# Antibody substitutions against an Lrp/AsnC family regulator

The surface this antibody Fv covers combines leucine-bearing strands with helices and loops that offer backbone groups and acidic side chains. It belongs to an Lrp/AsnC family transcriptional regulator from Propioniciclava.

Target sequence: MERIDEQIIGLLSRDGRMSYTDLGKATGLSTSAAQQRVRRLEQRGVITGYKAIVDPQALGKLLTGFVSVRLRDDMSEDELPELIADLPEVVSCYSMAGLASYLLKVQVESPADLERVLKEIRHRVSVATETQLVLSVPYADRPLV

Starting antibody: VH: EVQLLESGGGLVQPGGSLRLSCAASGFLVSGSAMSWVRQAPGKGLEWVSAISDVRGKIYYADSVKGRFTISRDNSKNTLYLQMNSLRAEDTAVYYCAKWQSNRFYWGQGTLVTVSS VL: DIQMTQSPSSLSASVGDRVTITCRASQSIGIFVNWYQQKPGKAPKLLIYAASNLQSGVPSRFSGSGSGTDFTLTISSLQPEDFATYYCQQFFHSPIVTFGQGTKVEIK

In silico complex, binder last:
């Protein structure tokens, strides 16, 4: 990866709406050269997408939890992500090394909703769960470069 | 810093109406879970109403449902409580409160007295 | 509607005493209870959130415990500034909340 491509990734990671003209000015490229490099990064899968960053509180998502999941003896390890994929409250699913098979990030409106989601997960899959509540988020998802 | 300043309290006769205001600073009312909580003289705290997100989902205690209306004006960053058909038991200090991180942040309150 | 029954409604104590206040929920609510202190003419002040977590700036003589239906606020050694009214608050269906009726702590 060229140094100028790292510069472009850094700039877009901080301002995903930055124009090709402004990218060019910041990197010493023409508008068309900046555009070509961004398109190449997208086509190669280096830049996988763009999205708005939304405050969960604005959407009424007042509670966040991390749920450690251990599969019981009668459950295949490969089935859980598909079985719960349509639960919108589960915003992240990680396959884990160690004692837990998966770690889920869950965002909900209230503690009652958290209990409902946990019951639904346990209804769909034979698992034990352990939940840790998030008290605050000093930072998350900071740029890599 | 979160600051909440209530106003609009006063003396009103039974059956009357009053509108309370809560001016907010340090945050946007439009993106926050906001509540009214009241306390009758010498009595405990009673939750009254809330408005919870940008879509403005609204909640009321049974004791005020149909008589009180919570609202906000995002351009003024202000929360309101319209109180109609007031009764003697509505006499209280009314607090504006912000719900964040599993707790309330409180204003200083405004007194409403319903008396003939 | 989740009711919070607080006990006692009042108590008299001396400086240095250990004070215990309890709150019972009408259904299981996990750890989702807060405790507030209120002095006359003032807004409530948060002491404990989510049953046992001490709010920043609150003295360590305050502690909370419990889960499910039974919750306790403890003041290990009462100080002159602790004479106030204390409220528990459930938030299981936030933003809908309910409060206990309060416990007034008075000087003996």
């Amino acid at each position: 990866m060229e140094r100028i491509d790292e510069q472009i990734i850094g700039l877009l990671s901080r301002d995903g709406r930055m124009s090709y003209t402004d990218l060019g000015k910041a990197t010493g490229l023409s508008t068309s050269a900046a555009q070509q490099r961004v398109r190449r990064l997208e086509q190669r899968g280096v830049i996988t997408g763009y999205k708005a960053i939304v405050d969960p509180q604005a959407l009424g998502k007042l509670l966040t939890g991390f749920v450690s999941v251990r599969l019981r003896d009668d459950m295949s390890e490969d089935e859980l992500p598909e079985l719960i994929a349509d639960l919108p409250e589960v915003v992240s699913c990680y396959s884990m090394a160690g004692l837990a098979s998966y770690l889920l990030k869950v965002q909900v409106e209230s503690p009652a909703d958290l209990e409902r989601v946990l019951k639904e997960i346990r209804h769909r899959v034979s698992v034990a769960t352990e939940t840790q509540l998030v008290l605050s988020v000093p930072y998350a998802d900071r740029p890599l470069v | 810093e979160v600051q909440l300043l209530e106003s609009g309290g006063g003396l009103v006769q039974p059956g009357g109406s009053l509108r309370l205001s809560c001016a907010a600073s340090g945050f946007l009312v439009s993106g926050s879970a906001m509540s009214w909580v009241r306390q009758a003289p010498g009595k405990g705290l009673e939750w009254v109403s809330a408005i919870s997100d940008v879509r403005g989902k609204i909640y009321y205690a049974d004791s005020v449902k149909g008589r009180f209306t919570i609202s906000r004006d995002n351009s003024k960053n202000t929360l309101y409580l319209q109180m109609n058909s007031l009764r003697a038991e509505d006499t209280a200090v009314y607090y504006c409160a912000k719900w964040q991180s599993n707790r309330f942040y409180w204003g200083q309150g405004t007194l409403v007295t319903v008396s003939s | 509607d989740i009711q919070m029954t607080q006990s006692p409604s009042s108590l008299s104590a001396s400086v240095g005493d250990r004070v215990t206040i309890t709150c019972r929920a009408s259904q299981s609510i996990g750890i989702f209870v807060n405790w507030y202190q209120q002095k006359p003419g003032k807004a409530p002040k948060l002491l404990i959130y989510a049953a046992s977590n001490l709010q920043s700036g609150v003295p360590s003589r305050f502690s909370g415990s419990g889960s499910g239906t039974d919750f306790t606020l403890t003041i290990s050694s009462l100080q002159p500034e602790d004479f106030a009214t204390y409220y528990c608050q459930q938030f299981f269906h936030s933003p809908i909340v309910t409060f206990g009726q309060g416990t007034k702590v008075e000087i003996k």

All structures and binding effects here are computed predictions, with no experimental measurements behind them. Numbering runs sequentially along each chain, and residues without a chain label belong to the target. Each step modifies the parent, the best design so far.

## Step 1: Heavy-chain V29S/V54G

What follows when valines in CDR-H1 and CDR-H2 become smaller residues?

Result: The pair is predicted to weaken binding, and the parent stays. Heavy-chain V54 packs against A58 and shares a backbone hydrogen bond with it, while heavy-chain V29 has no consistent contact. The variant cannot be placed reliably on the target, so neither substitution can be singled out.

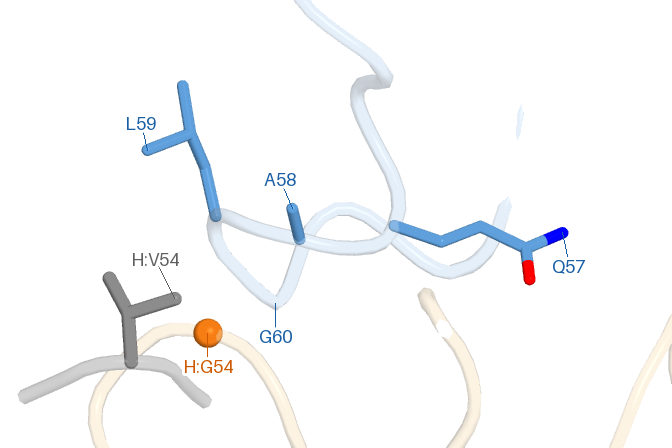
Heavy-chain V54G beside A58, with the old side chain gray, the new one orange and target residues blue. Dashes in these pictures mark polar contacts in a single prediction; the text counts only contacts that most of the models share.

## Step 2: Heavy-chain S101N and light-chain F92W

How do an amide in CDR-H3 and a larger ring in CDR-L3 fare?

Result: The predicted effect is positive, and both carry forward. Tryptophan keeps phenylalanine's packing on P111, A112 and E115 and its backbone bond to A112. Asparagine, like serine, only grazes L135, while light-chain I31 gains packing on L133. These similar contacts do not reveal which substitution matters.

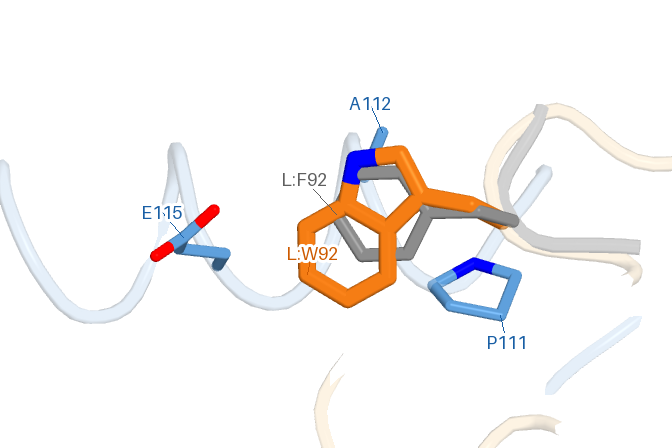
Light-chain F92W beside P111, A112 and E115.

## Step 3: Heavy-chain N102Q

Does lengthening this CDR-H3 amide matter?

Result: Predicted binding is essentially unchanged, so the parent remains. Asparagine skims L62, L63 and V134, whereas glutamine hydrogen-bonds to the L62 backbone and rests against L63. Heavy-chain R55 also gains a salt bridge to E109. The added contacts bring no evident advantage.

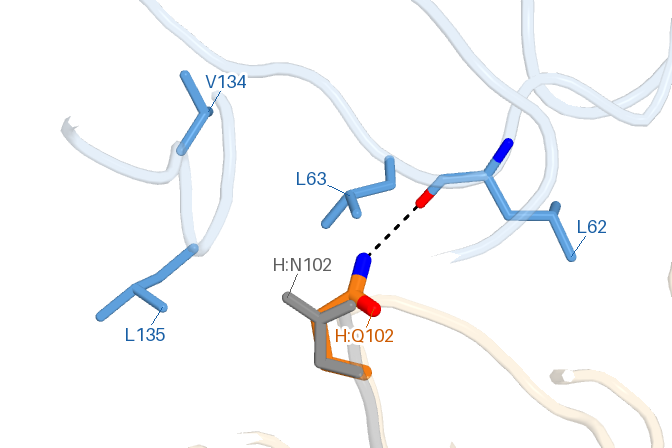
Heavy-chain N102Q near L62, L63 and V134.

## Step 4: Heavy-chain N102L and light-chain S94T

What about leucine at that position, with threonine in CDR-L3?

Result: The pair is predicted to strengthen binding and joins the parent. Both old residues make only glancing contact. Leucine now packs on L135, a nonpolar match, and threonine hydrogen-bonds to the E109 backbone. Either may contribute. Elsewhere, heavy-chain W99 meets L62 and heavy-chain R55 pairs with E109, while light-chain I31 loses its L133 packing.

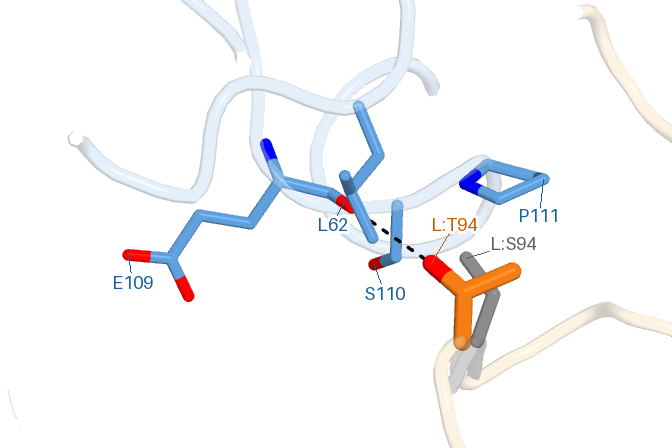
Light-chain S94T near E109, S110 and P111.

## Step 5: Heavy-chain V54G and light-chain T94D

How does glycine in CDR-H2 combine with aspartate in CDR-L3?

Result: The predicted effect is strongly negative, and neither is kept. The replaced valine and threonine bond to the backbones of A58 and E109, respectively. No dependable binding arrangement emerges for the variant, so lost valine packing and repulsion from E109 are only possible explanations.

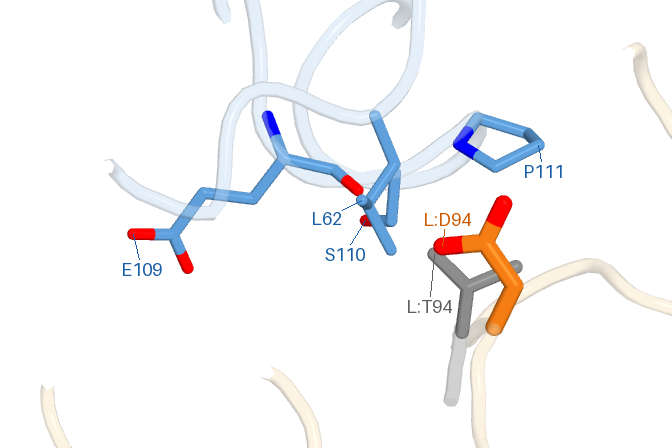
Light-chain T94D near L62 and E109.

## Step 6: Heavy-chain D53G

What happens when this CDR-H2 residue loses its side chain?

Result: Glycine is predicted to stabilize the complex and is retained. Aspartate packs on L59 and G60, while glycine merely brushes Q57, A58 and G60. Light-chain P95 gains packing on L62, and the salt bridge from heavy-chain R55 to E109 disappears. Extra room or backbone freedom may let the loops settle more comfortably.

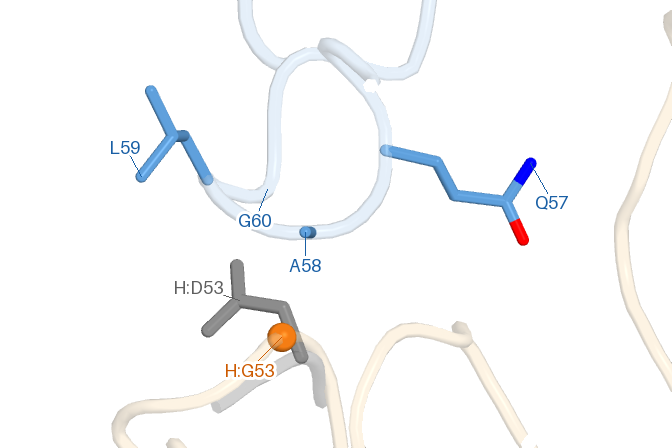
Heavy-chain D53G beside Q57, A58, L59 and G60.

## Step 7: Light-chain F32V/T94D

What comes of valine in CDR-L1 alongside aspartate in CDR-L3?

Result: They are predicted to impair binding severely, so the parent stands. Valine keeps phenylalanine's P111 contact but not its L133 contact. Aspartate lies against L62 and S110 without threonine's bond to E109. Both variants containing this aspartate fare badly, suggesting, without isolating, a cost for negative charge near E109.

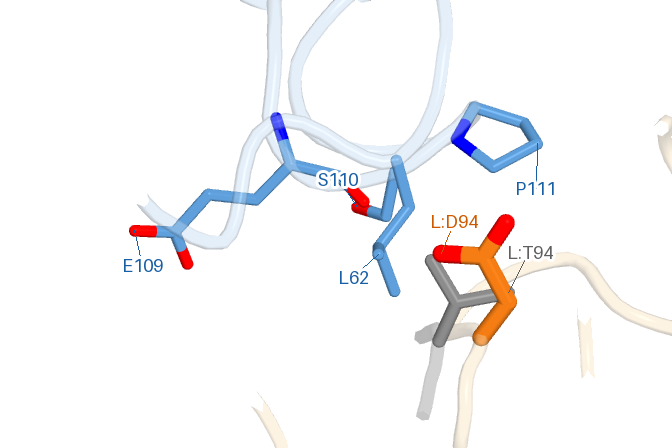
Light-chain T94D beside L62, E109 and S110.

## Step 8: Heavy-chain V54I and light-chain W92Y

Do conservative substitutions in CDR-H2 and CDR-L3 shift the prediction?

Result: The variant is about level with the parent, which stays. Isoleucine preserves valine's packing and backbone bond with A58. Tyrosine preserves tryptophan's contacts and adds a hydrogen bond to E115. Both sites appear to tolerate related side chains.

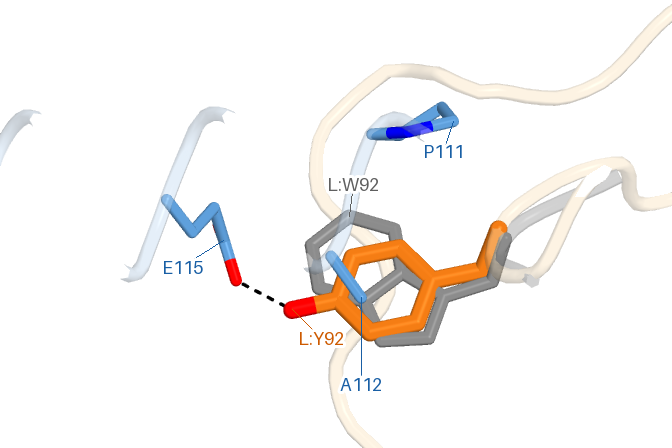
Light-chain W92Y beside P111, A112 and E115.

## Step 9: Heavy-chain N101Y and light-chain I31Y

What do tyrosines in CDR-H3 and CDR-L1 do?

Result: The predicted effect is neutral, and neither is adopted. The heavy-chain tyrosine extends asparagine's L135 contact to V134, S136 and V137. The light-chain tyrosine packs on L133, which isoleucine hardly reaches. Broader coverage alone does not seem to help.

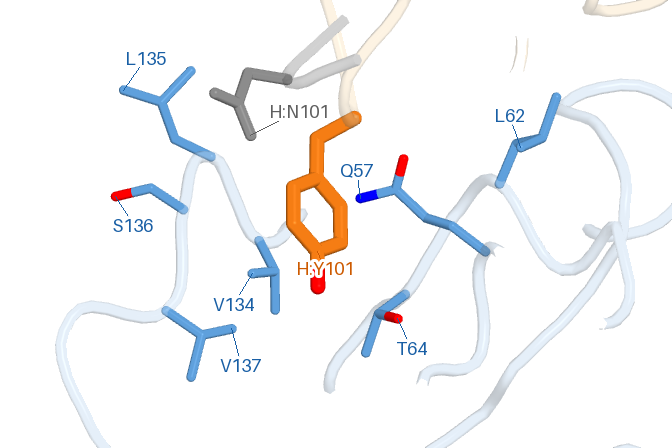
Heavy-chain N101Y near V134, L135, S136 and V137.

## Step 10: Heavy-chain G53T

How does threonine compare with glycine in CDR-H2?

Result: It is far inferior by the score, and glycine stays. Where glycine makes little contact, threonine packs on A58 and bonds to the G60 backbone. However, heavy-chain V54 loses its A58 bond, heavy-chain L102 its L135 packing, and light-chain T94 its E109 bond. A branched side chain here probably displaces the wider interface.

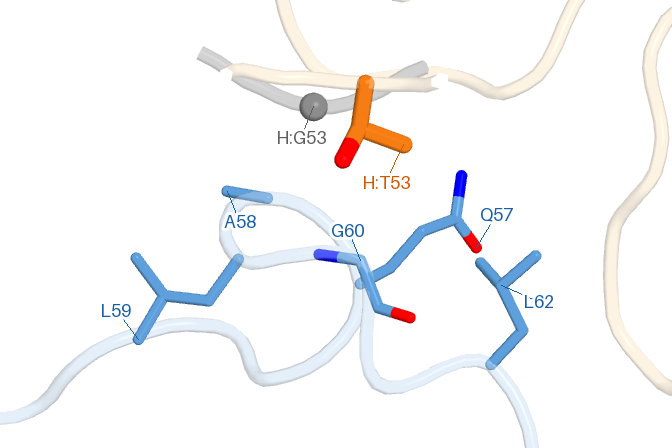
Heavy-chain G53T beside A58 and G60.

## Step 11: Heavy-chain A33Y/N101W

What is the effect of aromatic rings in CDR-H1 and CDR-H3?

Result: The pair is predicted to destabilize the complex greatly and is dropped. Tyrosine adds G60 to alanine's L62 contact, and tryptophan reaches beyond L135 to Q57, S136 and V137. Meanwhile, heavy-chain L102 loses its L135 packing, light-chain P95 its L62 packing, and light-chain T94 its E109 bond. Crowding by either ring is plausible.

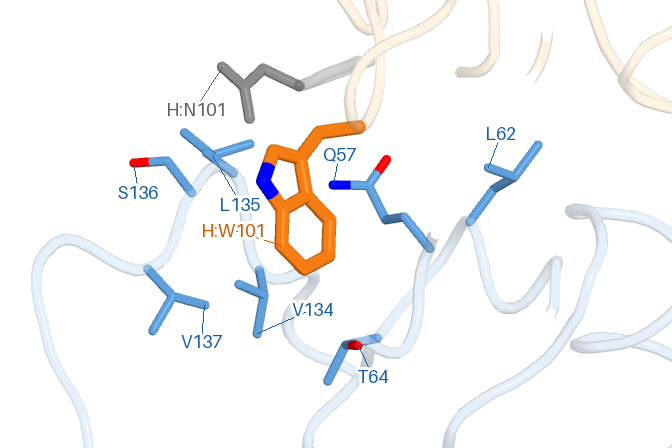
Heavy-chain N101W near Q57, L135, S136 and V137.

## Step 12: Heavy-chain A33R and light-chain W92Y

How does arginine in CDR-H1 fare with tyrosine in CDR-L3?

Result: Predicted binding weakens sharply, leaving the parent in place. Arginine keeps alanine's L62 contact and bonds to the G60 and E109 backbones. Tyrosine trades E115 packing for a hydrogen bond. Light-chain T94 loses its E109 bond and light-chain P95 its L62 packing, as in step 11, suggesting that bulk at heavy-chain position 33 disturbs CDR-L3.

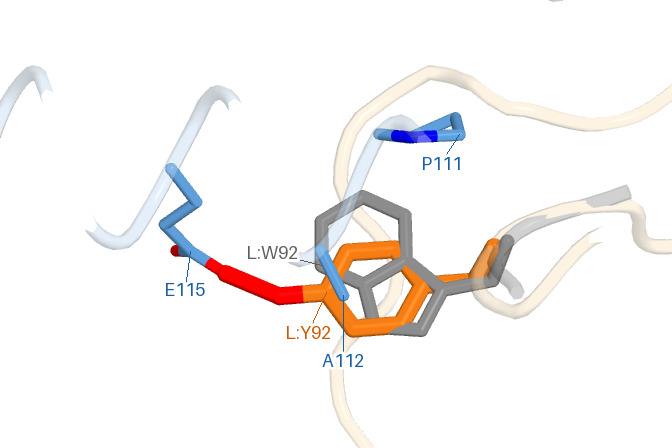
Light-chain W92Y near P111, A112 and E115.

## Step 13: Light-chain T94S/P95M

What happens when these CDR-L3 neighbors change together?

Result: Binding is predicted to stay much the same, and the parent is kept. Serine maintains threonine's E109 bond and packs against L62 and S110, while methionine has less contact with L62 than proline does. The gain and loss may offset each other.

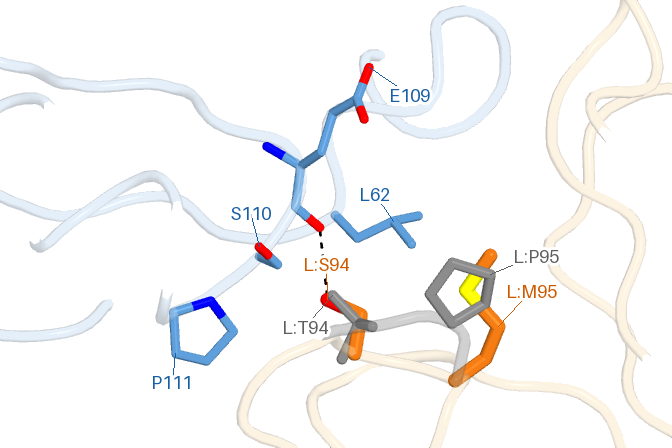
Light-chain T94S/P95M beside L62, E109 and S110.

## Step 14: Light-chain W92Y

What does this CDR-L3 tyrosine do alone?

Result: It makes no appreciable predicted difference, so tryptophan remains. Packing on P111, A112 and E115 and the A112 backbone bond persist, with an added hydrogen bond to E115. This points to heavy-chain A33R as the likely liability in step 12.

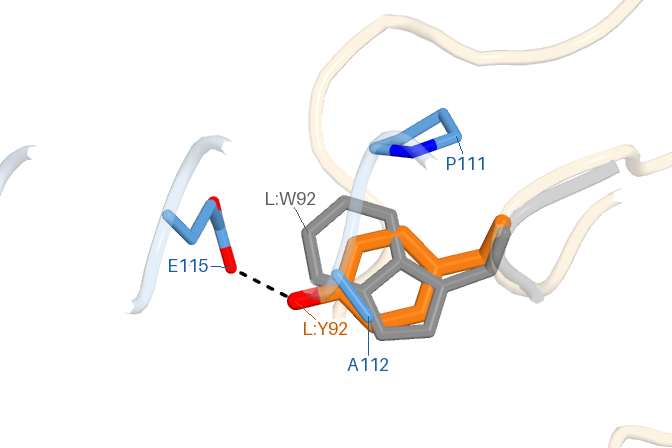
Light-chain W92Y with P111, A112 and E115.

## Step 15: Heavy-chain S32P and light-chain F91K

How do proline in CDR-H1 and lysine in CDR-L3 affect the complex?

Result: A large destabilization is predicted, and both are discarded. Proline, like serine, only grazes Q57. Lysine gives up most of phenylalanine's contact with P111. Replacing a ring with a charge beside this nonpolar residue may be costly, though proline could also strain its own loop.

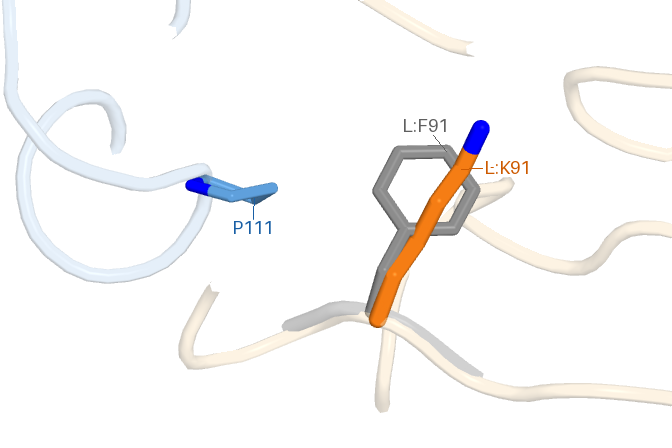
Light-chain F91K beside P111.

## Step 16: Heavy-chain S52L and light-chain T94Q

What follows from longer side chains in CDR-H2 and CDR-L3?

Result: The prediction is roughly a tie, and the parent holds. Leucine packs on G60, L62 and E109, where serine makes scant contact. Glutamine keeps threonine's E109 bond and adds packing on L62, S110 and P111. Lost packing by heavy-chain L102 and light-chain P95 may cancel these gains.

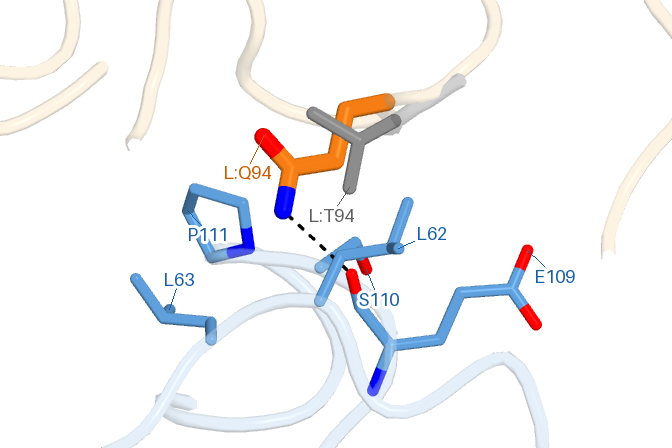
Light-chain T94Q near L62, E109, S110 and P111.

## What this target wants from a binder

The best design carries heavy-chain D53G/S101N/N102L and light-chain F92W/S94T. It is far superior to the start by the score, and its interface is modelled with confidence.

Final antibody: VH: EVQLLESGGGLVQPGGSLRLSCAASGFLVSGSAMSWVRQAPGKGLEWVSAISGVRGKIYYADSVKGRFTISRDNSKNTLYLQMNSLRAEDTAVYYCAKWQNLRFYWGQGTLVTVSS VL: DIQMTQSPSSLSASVGDRVTITCRASQSIGIFVNWYQQKPGKAPKLLIYAASNLQSGVPSRFSGSGSGTDFTLTISSLQPEDFATYYCQQFWHTPIVTFGQGTKVEIK

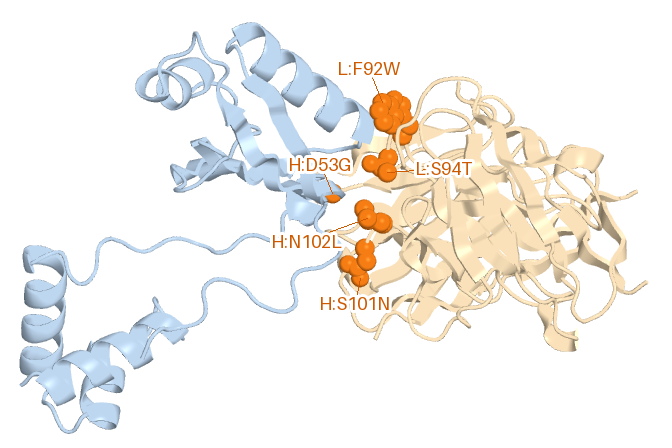
The final complex, with the target pale blue, the binder pale orange and side chains that differ from the start as orange spheres.

The predictions favor aromatic residues at light-chain positions 32, 91 and 92 around P111, with tryptophan or tyrosine at 92. They also favor largely nonpolar cover for the target's leucines: heavy-chain A33 and W99 and light-chain P95 on L62, light-chain F32 on L133, and heavy-chain L102 and light-chain Y49 on L135.

Hydrogen bonds to the target backbone complete the modelled interface. Heavy-chain G31 and V54 engage A58, with isoleucine tolerated at 54. Light-chain W92 engages A112, and a neutral polar residue at light-chain position 94 engages E109.

Glycine is preferred at heavy-chain position 53, where threonine is strongly disfavored. Paired substitutions also argue, less directly, against bulk at heavy-chain 33, glycine at heavy-chain 54, lysine at light-chain 91 and aspartate at light-chain 94. Overall, the predictions favor preserving this fit over simply adding contacts.